# Substitutions in a nanobody against an RND transporter

The target is an RND transporter from Pseudomonadota, possibly a single domain of it: MKAINTTLQAAILAAAFLAGAPAMADHDGHGQQAMSVVADTADGEIKKVDKPSGKLTIKHGELKNLGMGAMTMVFRVKDAAMLDKVKAGDKVRFTVENANGAMTVTAIEVAK

The starting nanobody, numbered sequentially along its chain: EVQLVESGGGLVQAGGSLRLSCVASGITKRIFNGAWYRQPPGNERDWVATILGDSTYYADSVKGRFTVSRDNAKNTLYLQMNSLEPEDTATYYCWDRLFSIWGQGTLVTVSS

The two are predicted to dock like this:
Amino acid sequence: MKAINTTLQAAILAAAFLAGAPAMADHDGHGQQAMSVVADTADGEIKKVDKPSGKLTIKHGELKNLGMGAMTMVFRVKDAAMLDKVKAGDKVRFTVENANGAMTVTAIEVAK
Amino acid sequence: EVQLVESGGGLVQAGGSLRLSCVASGITKRIFNGAWYRQPPGNERDWVATILGDSTYYADSVKGRFTVSRDNAKNTLYLQMNSLEPEDTATYYCWDRLFSIWGQGTLVTVSS
């Protein structure tokens, strides 16, 4: 893990703020709308496919954009057809979107 | 400029409890989505807990003992740490998802 000194991190963040970071633009015209939607990509292993519930259990690597380490968790899928593409034991690369705590897989591919 | 300040760290005996706070300044009211990480002495920074919307997530090593929460009116994240063990000794860092920034950290020392 790359250790980020508070001093270095503060300097980087100051520069980002001067460059008109998206958060500042979001203050100008938005409330809580879609600004809480965050997308992330990770590698993982399918532990369970629950077709009746529309869910996947995935043991995944770090989700840095969501501030989440490796863990096993249950995801909803955006398209039920994704459930037919995978089976328990498959290694995958997937994209997840989080909207105010709701976790949805929006893309998934079996890795070889 | 948005800044995070952690507090509540200190020396505690094993089996004890501490509550950490992370106050975000320089921002309008929002839903505070974020995470806690920790860096044990001489080791890499490890993920501890994440709060996104109404959902919380925990590393296996702290599940059942630590609780992450928020108070949006105060723009604050909390980490309630119970049943502390010497292995929990670390500097604890707050991370803000919206701005991708870190606080300075607060030291927790758990003595046996």

All structures and changes in binding described here are predictions, and none has been measured.

## Design 1

Problem: How does the starting nanobody respond to I27→H in CDR1, S55→L in CDR2 and W95→Q in CDR3?

Solution: Predicted binding is greatly reduced, and no reliable pose emerges. Beforehand, I27 has no lasting contact, S55 grazes target G101, and W95 rests against target L66 and G67. Replacing that broad ring with a polar amide is a plausible cause, though the substitutions cannot be separated. The starting design remains the incumbent.

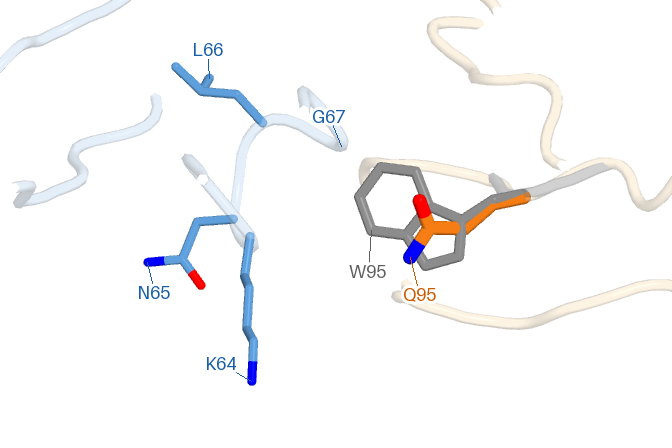
W95→Q is overlaid on the earlier pose near target K64 to G67, with the old side chain gray, the new one orange and target residues blue. These views use one predicted model apiece and draw its polar contacts as dashes; the text counts only contacts that most of the models share.

## Design 2

Problem: What does I101→F in CDR3 do?

Solution: It underperforms in silico and is dropped. Neither isoleucine nor phenylalanine holds a contact with the target here. The pose shifts, but the contacts do not explain the loss.

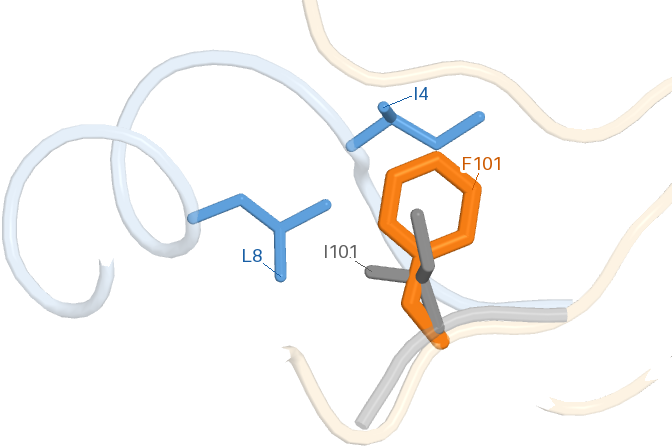
I101→F is shown in the new pose with target I4 and L8.

## Design 3

Problem: Can CDR2 take the isomeric swap L52→I?

Solution: Predicted binding is weaker, so leucine stays. L52 nestles against target L66, whereas the isoleucine design finds no dependable pose. Isoleucine is similarly hydrophobic but branches closer to the backbone, which suggests that shape matters here.

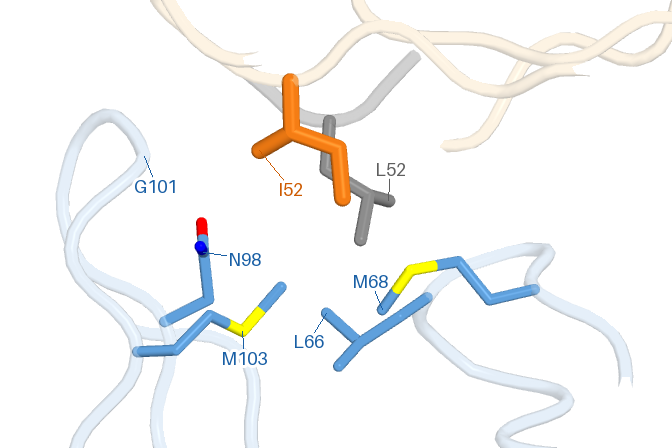
L52→I is shown with target L66, M68, N98, G101 and M103.

## Design 4

Problem: What follows from I31→S in CDR1 with G53→N and Y57→W in CDR2?

Solution: This design is expected to be a weaker binder, and the incumbent stands. Y57 lies across target M68, M71, M73 and M103, whose flexible, nonpolar side chains suit an aromatic ring. In a shifted pose, W57 keeps these except M71, and binder T50 picks up M68. S31 loses isoleucine's light touch on target N100, while N53 brushes target N98 as well as N100 and G101. The lost methionine contact may matter, but no substitution is isolated.

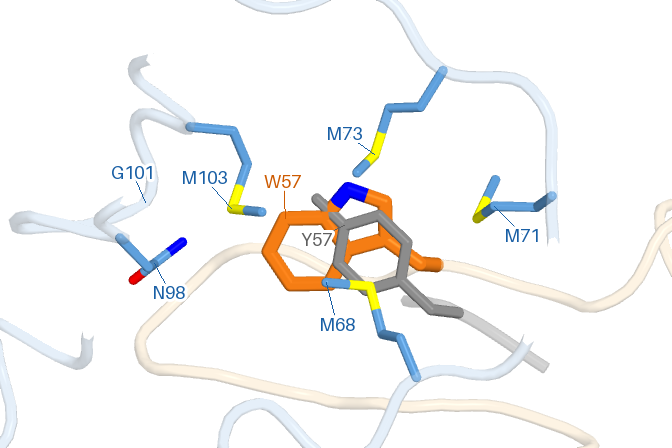
Y57→W is shown with target M68, M71, M73 and M103.

## Design 5

Problem: How does K29→Y in CDR1 fare?

Solution: Predicted binding is improved, making this the new incumbent. K29 has no stable partner, and Y29 only skims target Q33. So faint a contact explains little, and the benefit may come from the accompanying shift in pose. In this design, binder L52 reaches target N98 as well as L66, and binder S55 and Y57 hydrogen-bond to the backbone of target G101.

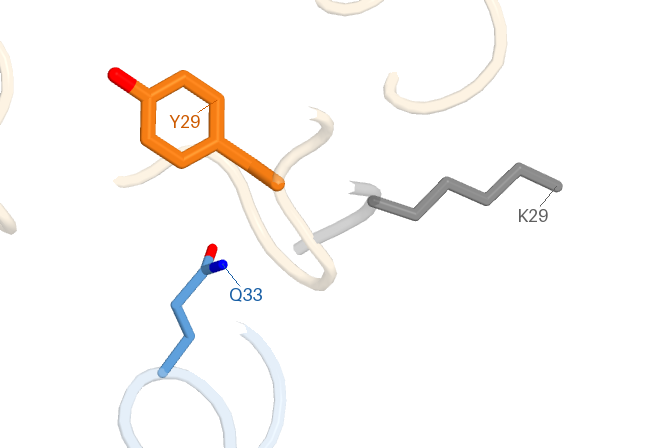
K29→Y is shown with target Q33.

## Design 6

Problem: With Y29 in place, what is the effect of L52→H in CDR2?

Solution: The substitution is predicted to be highly damaging and is discarded. L52 sits against target L66 and N98, but H52 merely grazes target M35 in a different pose altogether. A flat, polar ring probably cannot stand in for leucine against the nonpolar L66.

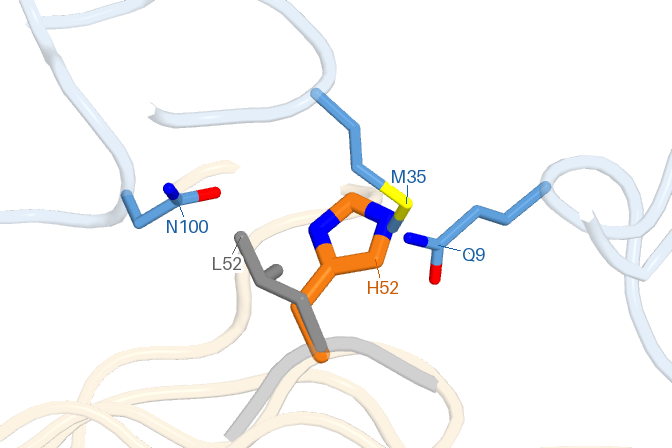
L52→H is shown in the new pose with target Q9, M35 and N100.

## Design 7

Problem: Does R30→K in CDR1 make a difference?

Solution: Predicted binding is essentially unchanged, and the incumbent keeps R30. Both residues hydrogen-bond to target Q33 through their own backbone, and lysine also leans on target Q33 and A34. As the pose shifts, however, binder R97 loses its hydrogen bond to the backbone of target N65. Gain and loss may cancel.

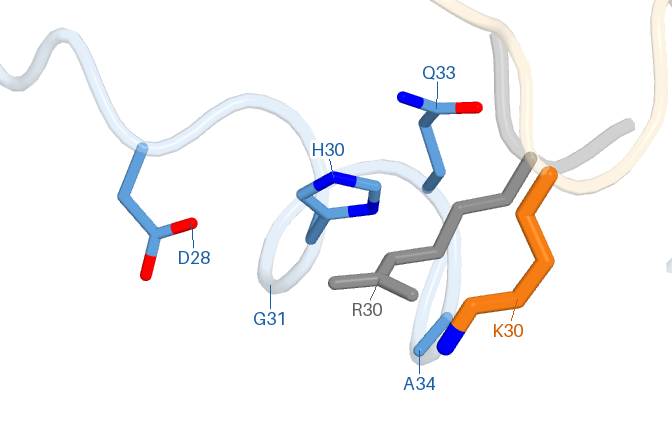
R30→K is shown with target H30, Q33 and A34.

## Design 8

Problem: What happens with T28→K in CDR1, L52→F in CDR2 and R97→P in CDR3?

Solution: The design underperforms badly in silico, yields no credible pose and is set aside. In the incumbent, T28 brushes target Q33, L52 meets target L66 and N98, and R97 lies against target V38 while bonding to the N65 backbone. Phenylalanine may be too bulky for leucine's place, and proline donates no hydrogen bond and constrains the loop. The blame cannot be apportioned.

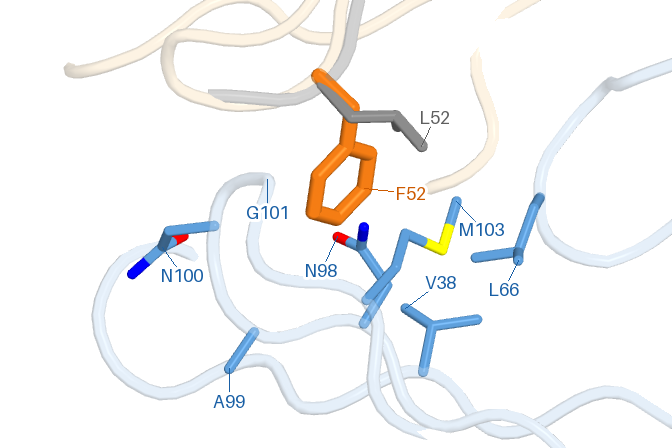
L52→F is overlaid on the earlier pose near target V38, L66 and N98.

## Design 9

Problem: How does CDR2 handle G53→R, D54→M and Y57→V together?

Solution: Predicted binding is much weaker, with no trustworthy pose, so none is kept. G53 lightly touches target N100 and G101, and D54 grazes N100. Y57 covers the target's methionine patch and bonds to the G101 backbone. Valine has neither the ring nor the hydroxyl, and arginine may crowd a spot that glycine leaves open. Either could contribute.

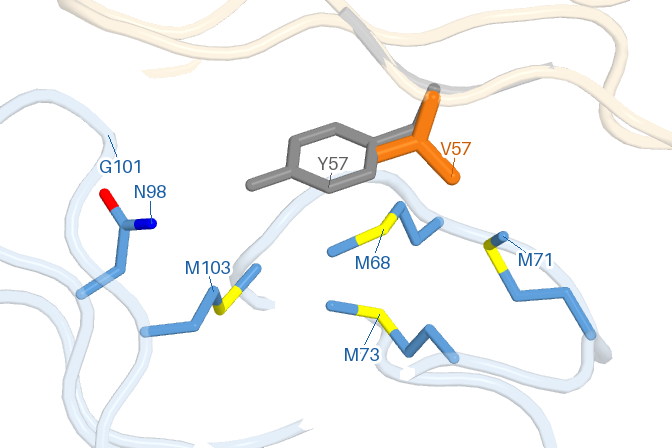
Y57→V is overlaid on the earlier pose near target M68, M71, M73 and M103.

## Design 10

Problem: What comes of R30→Y in CDR1?

Solution: Predicted binding is sharply reduced, and arginine stays. Y30 gives up the backbone hydrogen bond to target Q33 and finds no replacement. The pose shifts, parting binder L52 from target N98 and breaking the bonds from binder S55 and R97 to the backbones of target G101 and N65, respectively. Since lysine is tolerated, this position may prefer a flexible, positive side chain.

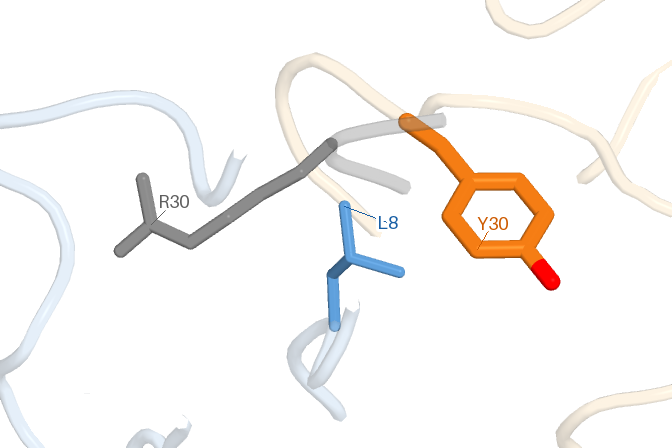
R30→Y is shown in the new pose with target L8.

## Design 11

Problem: What does the acidic substitution T28→D in CDR1 bring?

Solution: The result is expected to be a weaker binder and is not carried forward. Threonine's faint contact with target Q33 disappears, and binder L52 again leaves target N98 as the pose shifts. The cost may be indirect, since the contacts reveal no charge repulsion.

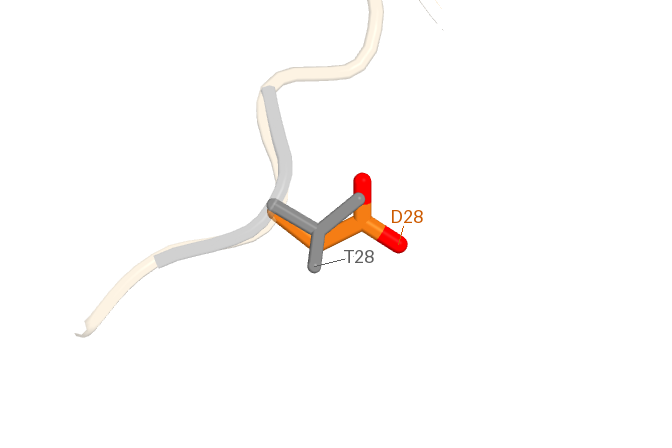
T28→D is shown in the new pose, with no target residue close enough to draw.

## Design 12

Problem: What if Y29→K restores the original CDR1, while CDR3 takes R97→T and S100→R?

Solution: This design outperforms the incumbent in silico and replaces it. T97 trades arginine's contacts with target V38 and N65 for a seat against target L66, which suits its small, partly nonpolar side chain. The long R100 reaches target N65, where serine had no partner. K29 gives up the touch on target Q33.

In the shifted pose, binder N33 hydrogen-bonds to target N100, binder W95 bonds to the N65 backbone, and binder A35 settles against target G67. Binder W47 loses target M71, S55 its bond to target G101, and Y57 its contact with target M103. The CDR3 pair plausibly drives the gain, but neither substitution is tested alone.

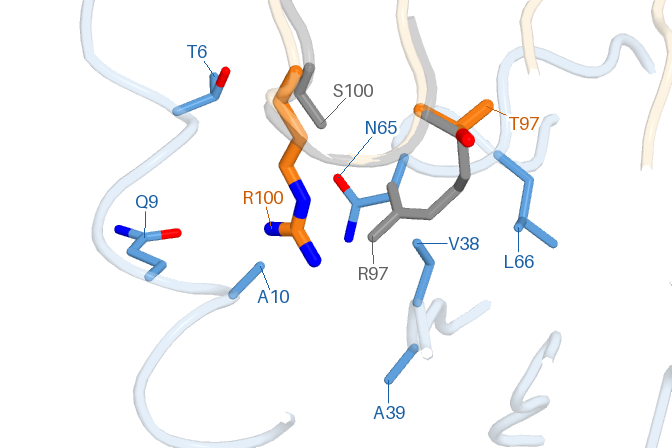
R97→T and S100→R are shown in the new pose with target V38, N65 and L66.

## Design 13

Problem: How does R30→Y in CDR1 fare alongside the CDR3 reversions T97→R and R100→S?

Solution: Predicted binding is far weaker, and the incumbent holds. R97 returns from target L66 to V38, and S100 lets go of target N65. The pose shifts, and binder N33, A35 and L52 lose target N100, G67 and N98, respectively. There are gains too: Y30 rests on target Q33, where R30 now lacks a contact, the binder's I31 backbone bonds to Q33, and W95 lies against target L66 and G67. These evidently fail to compensate. Because R30→Y is damaging in design 10, the reversions cannot take all the blame.

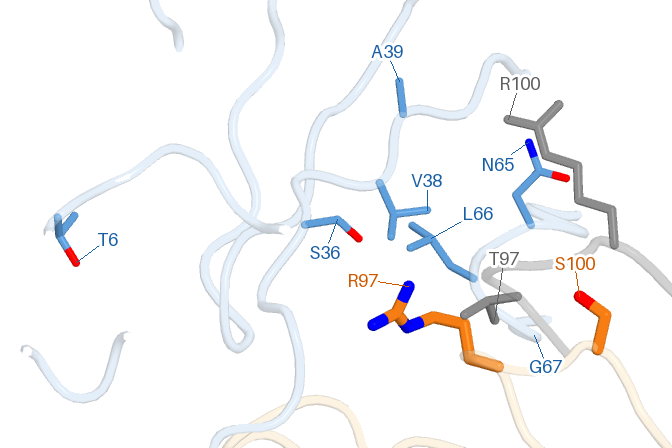
T97→R and R100→S are shown with target V38, N65, L66 and G67.

## Design 14

Problem: What results from I31→F in CDR1 with L52→V and G53→V in CDR2?

Solution: The combination is predicted to be severely damaging, gives no reliable pose and is dropped. In the incumbent, I31 rests on target N100, L52 on target L66 and N98, and G53 skirts target N100 and G101. Valine at 52 branches early, like the isoleucine of design 3, but extra bulk at 31 or 53 could also be responsible.

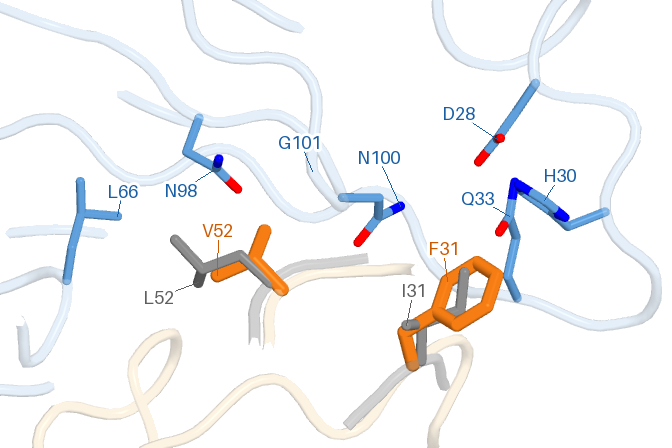
L52→V and I31→F are overlaid on the earlier pose near target Q33, L66, N98 and N100.

## Design 15

Problem: What do A35→Q in CDR1, D54→Q in CDR2 and R100→Q in CDR3 do together?

Solution: Predicted binding is greatly reduced, so the incumbent remains. The nanobody adopts a different pose. A35 fits against target G67, whereas Q35 only brushes target N98. Q100 meets target G67 instead of N65, and position 54 has no firm contact either way. Glutamine may be too large for alanine's place, though this is not isolated.

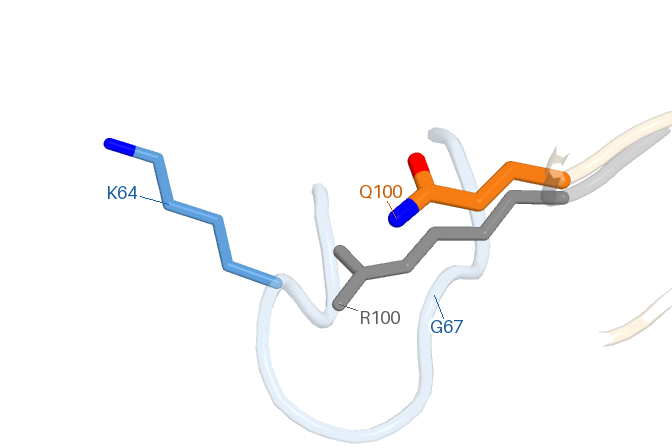
R100→Q is shown in the new pose with target K64 and G67.

## Design 16

Problem: How do K29→H in CDR1, G53→N in CDR2 and T97→L in CDR3 compare with the incumbent?

Solution: The design is expected to be a much weaker binder, lacks a dependable pose and is not kept. Beforehand, K29 has no steady partner, G53 skims target N100 and G101, and T97 sits on target L66. Leucine might overfill threonine's place, and G53→N also appears in the weaker design 4, but the cause is unresolved.

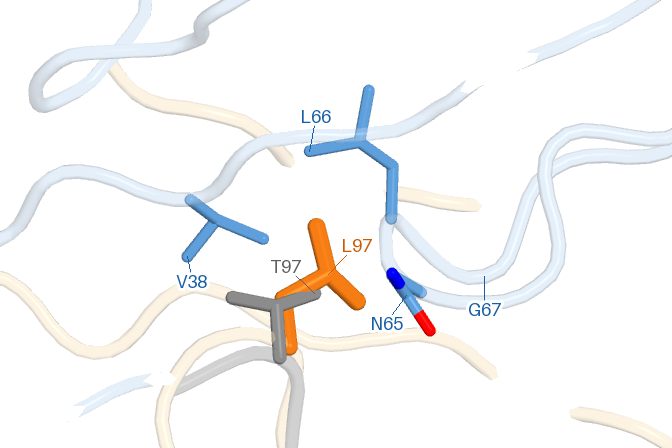
T97→L is overlaid on the earlier pose near target V38, N65, L66 and G67.

## What this target wants

The best overall is design 12, which differs from the start only by R97→T and S100→R. Its predicted binding is much stronger than the start's, and its modelled interface is moderately confident.

Final sequence: EVQLVESGGGLVQAGGSLRLSCVASGITKRIFNGAWYRQPPGNERDWVATILGDSTYYADSVKGRFTVSRDNAKNTLYLQMNSLEPEDTATYYCWDTLFRIWGQGTLVTVSS

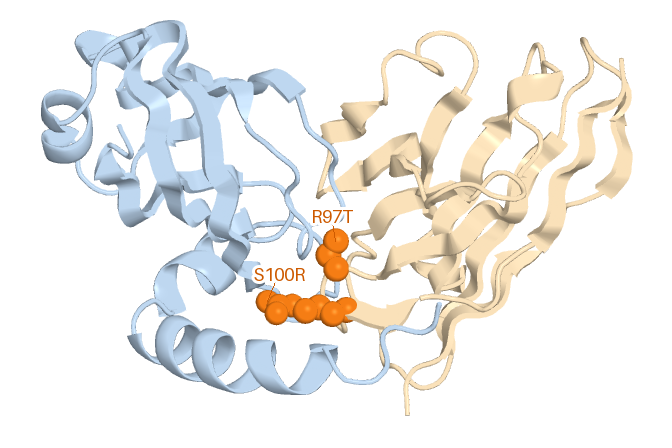
The whole final complex is shown with the target pale blue, the binder pale orange and side chains that differ from the start as orange spheres.

The predictions favor a close fit around the target loop from N65 to G69. The binder's small A35 sits against G67, while T50 and the framework aromatics Y37 and W47 hydrogen-bond to the loop's backbone, although those last three are never varied. In CDR3, the favored combination is a compact T97 against target L66 and a long R100 against target N65, with W95 bonding to the N65 backbone.

In CDR2, the predictions favor leucine at 52, against target L66 and N98, and tyrosine at 57, across target M68, M71 and M73. In CDR1, I31 and the polar N33 engage target N100.

The clearest things to avoid are replacing binder L52, even with its isomer, and introducing Y30, D28 or F101. Enlarging G53 or A35 and replacing Y57 or W95 also accompany weaker predicted binding, though only in combination with other substitutions.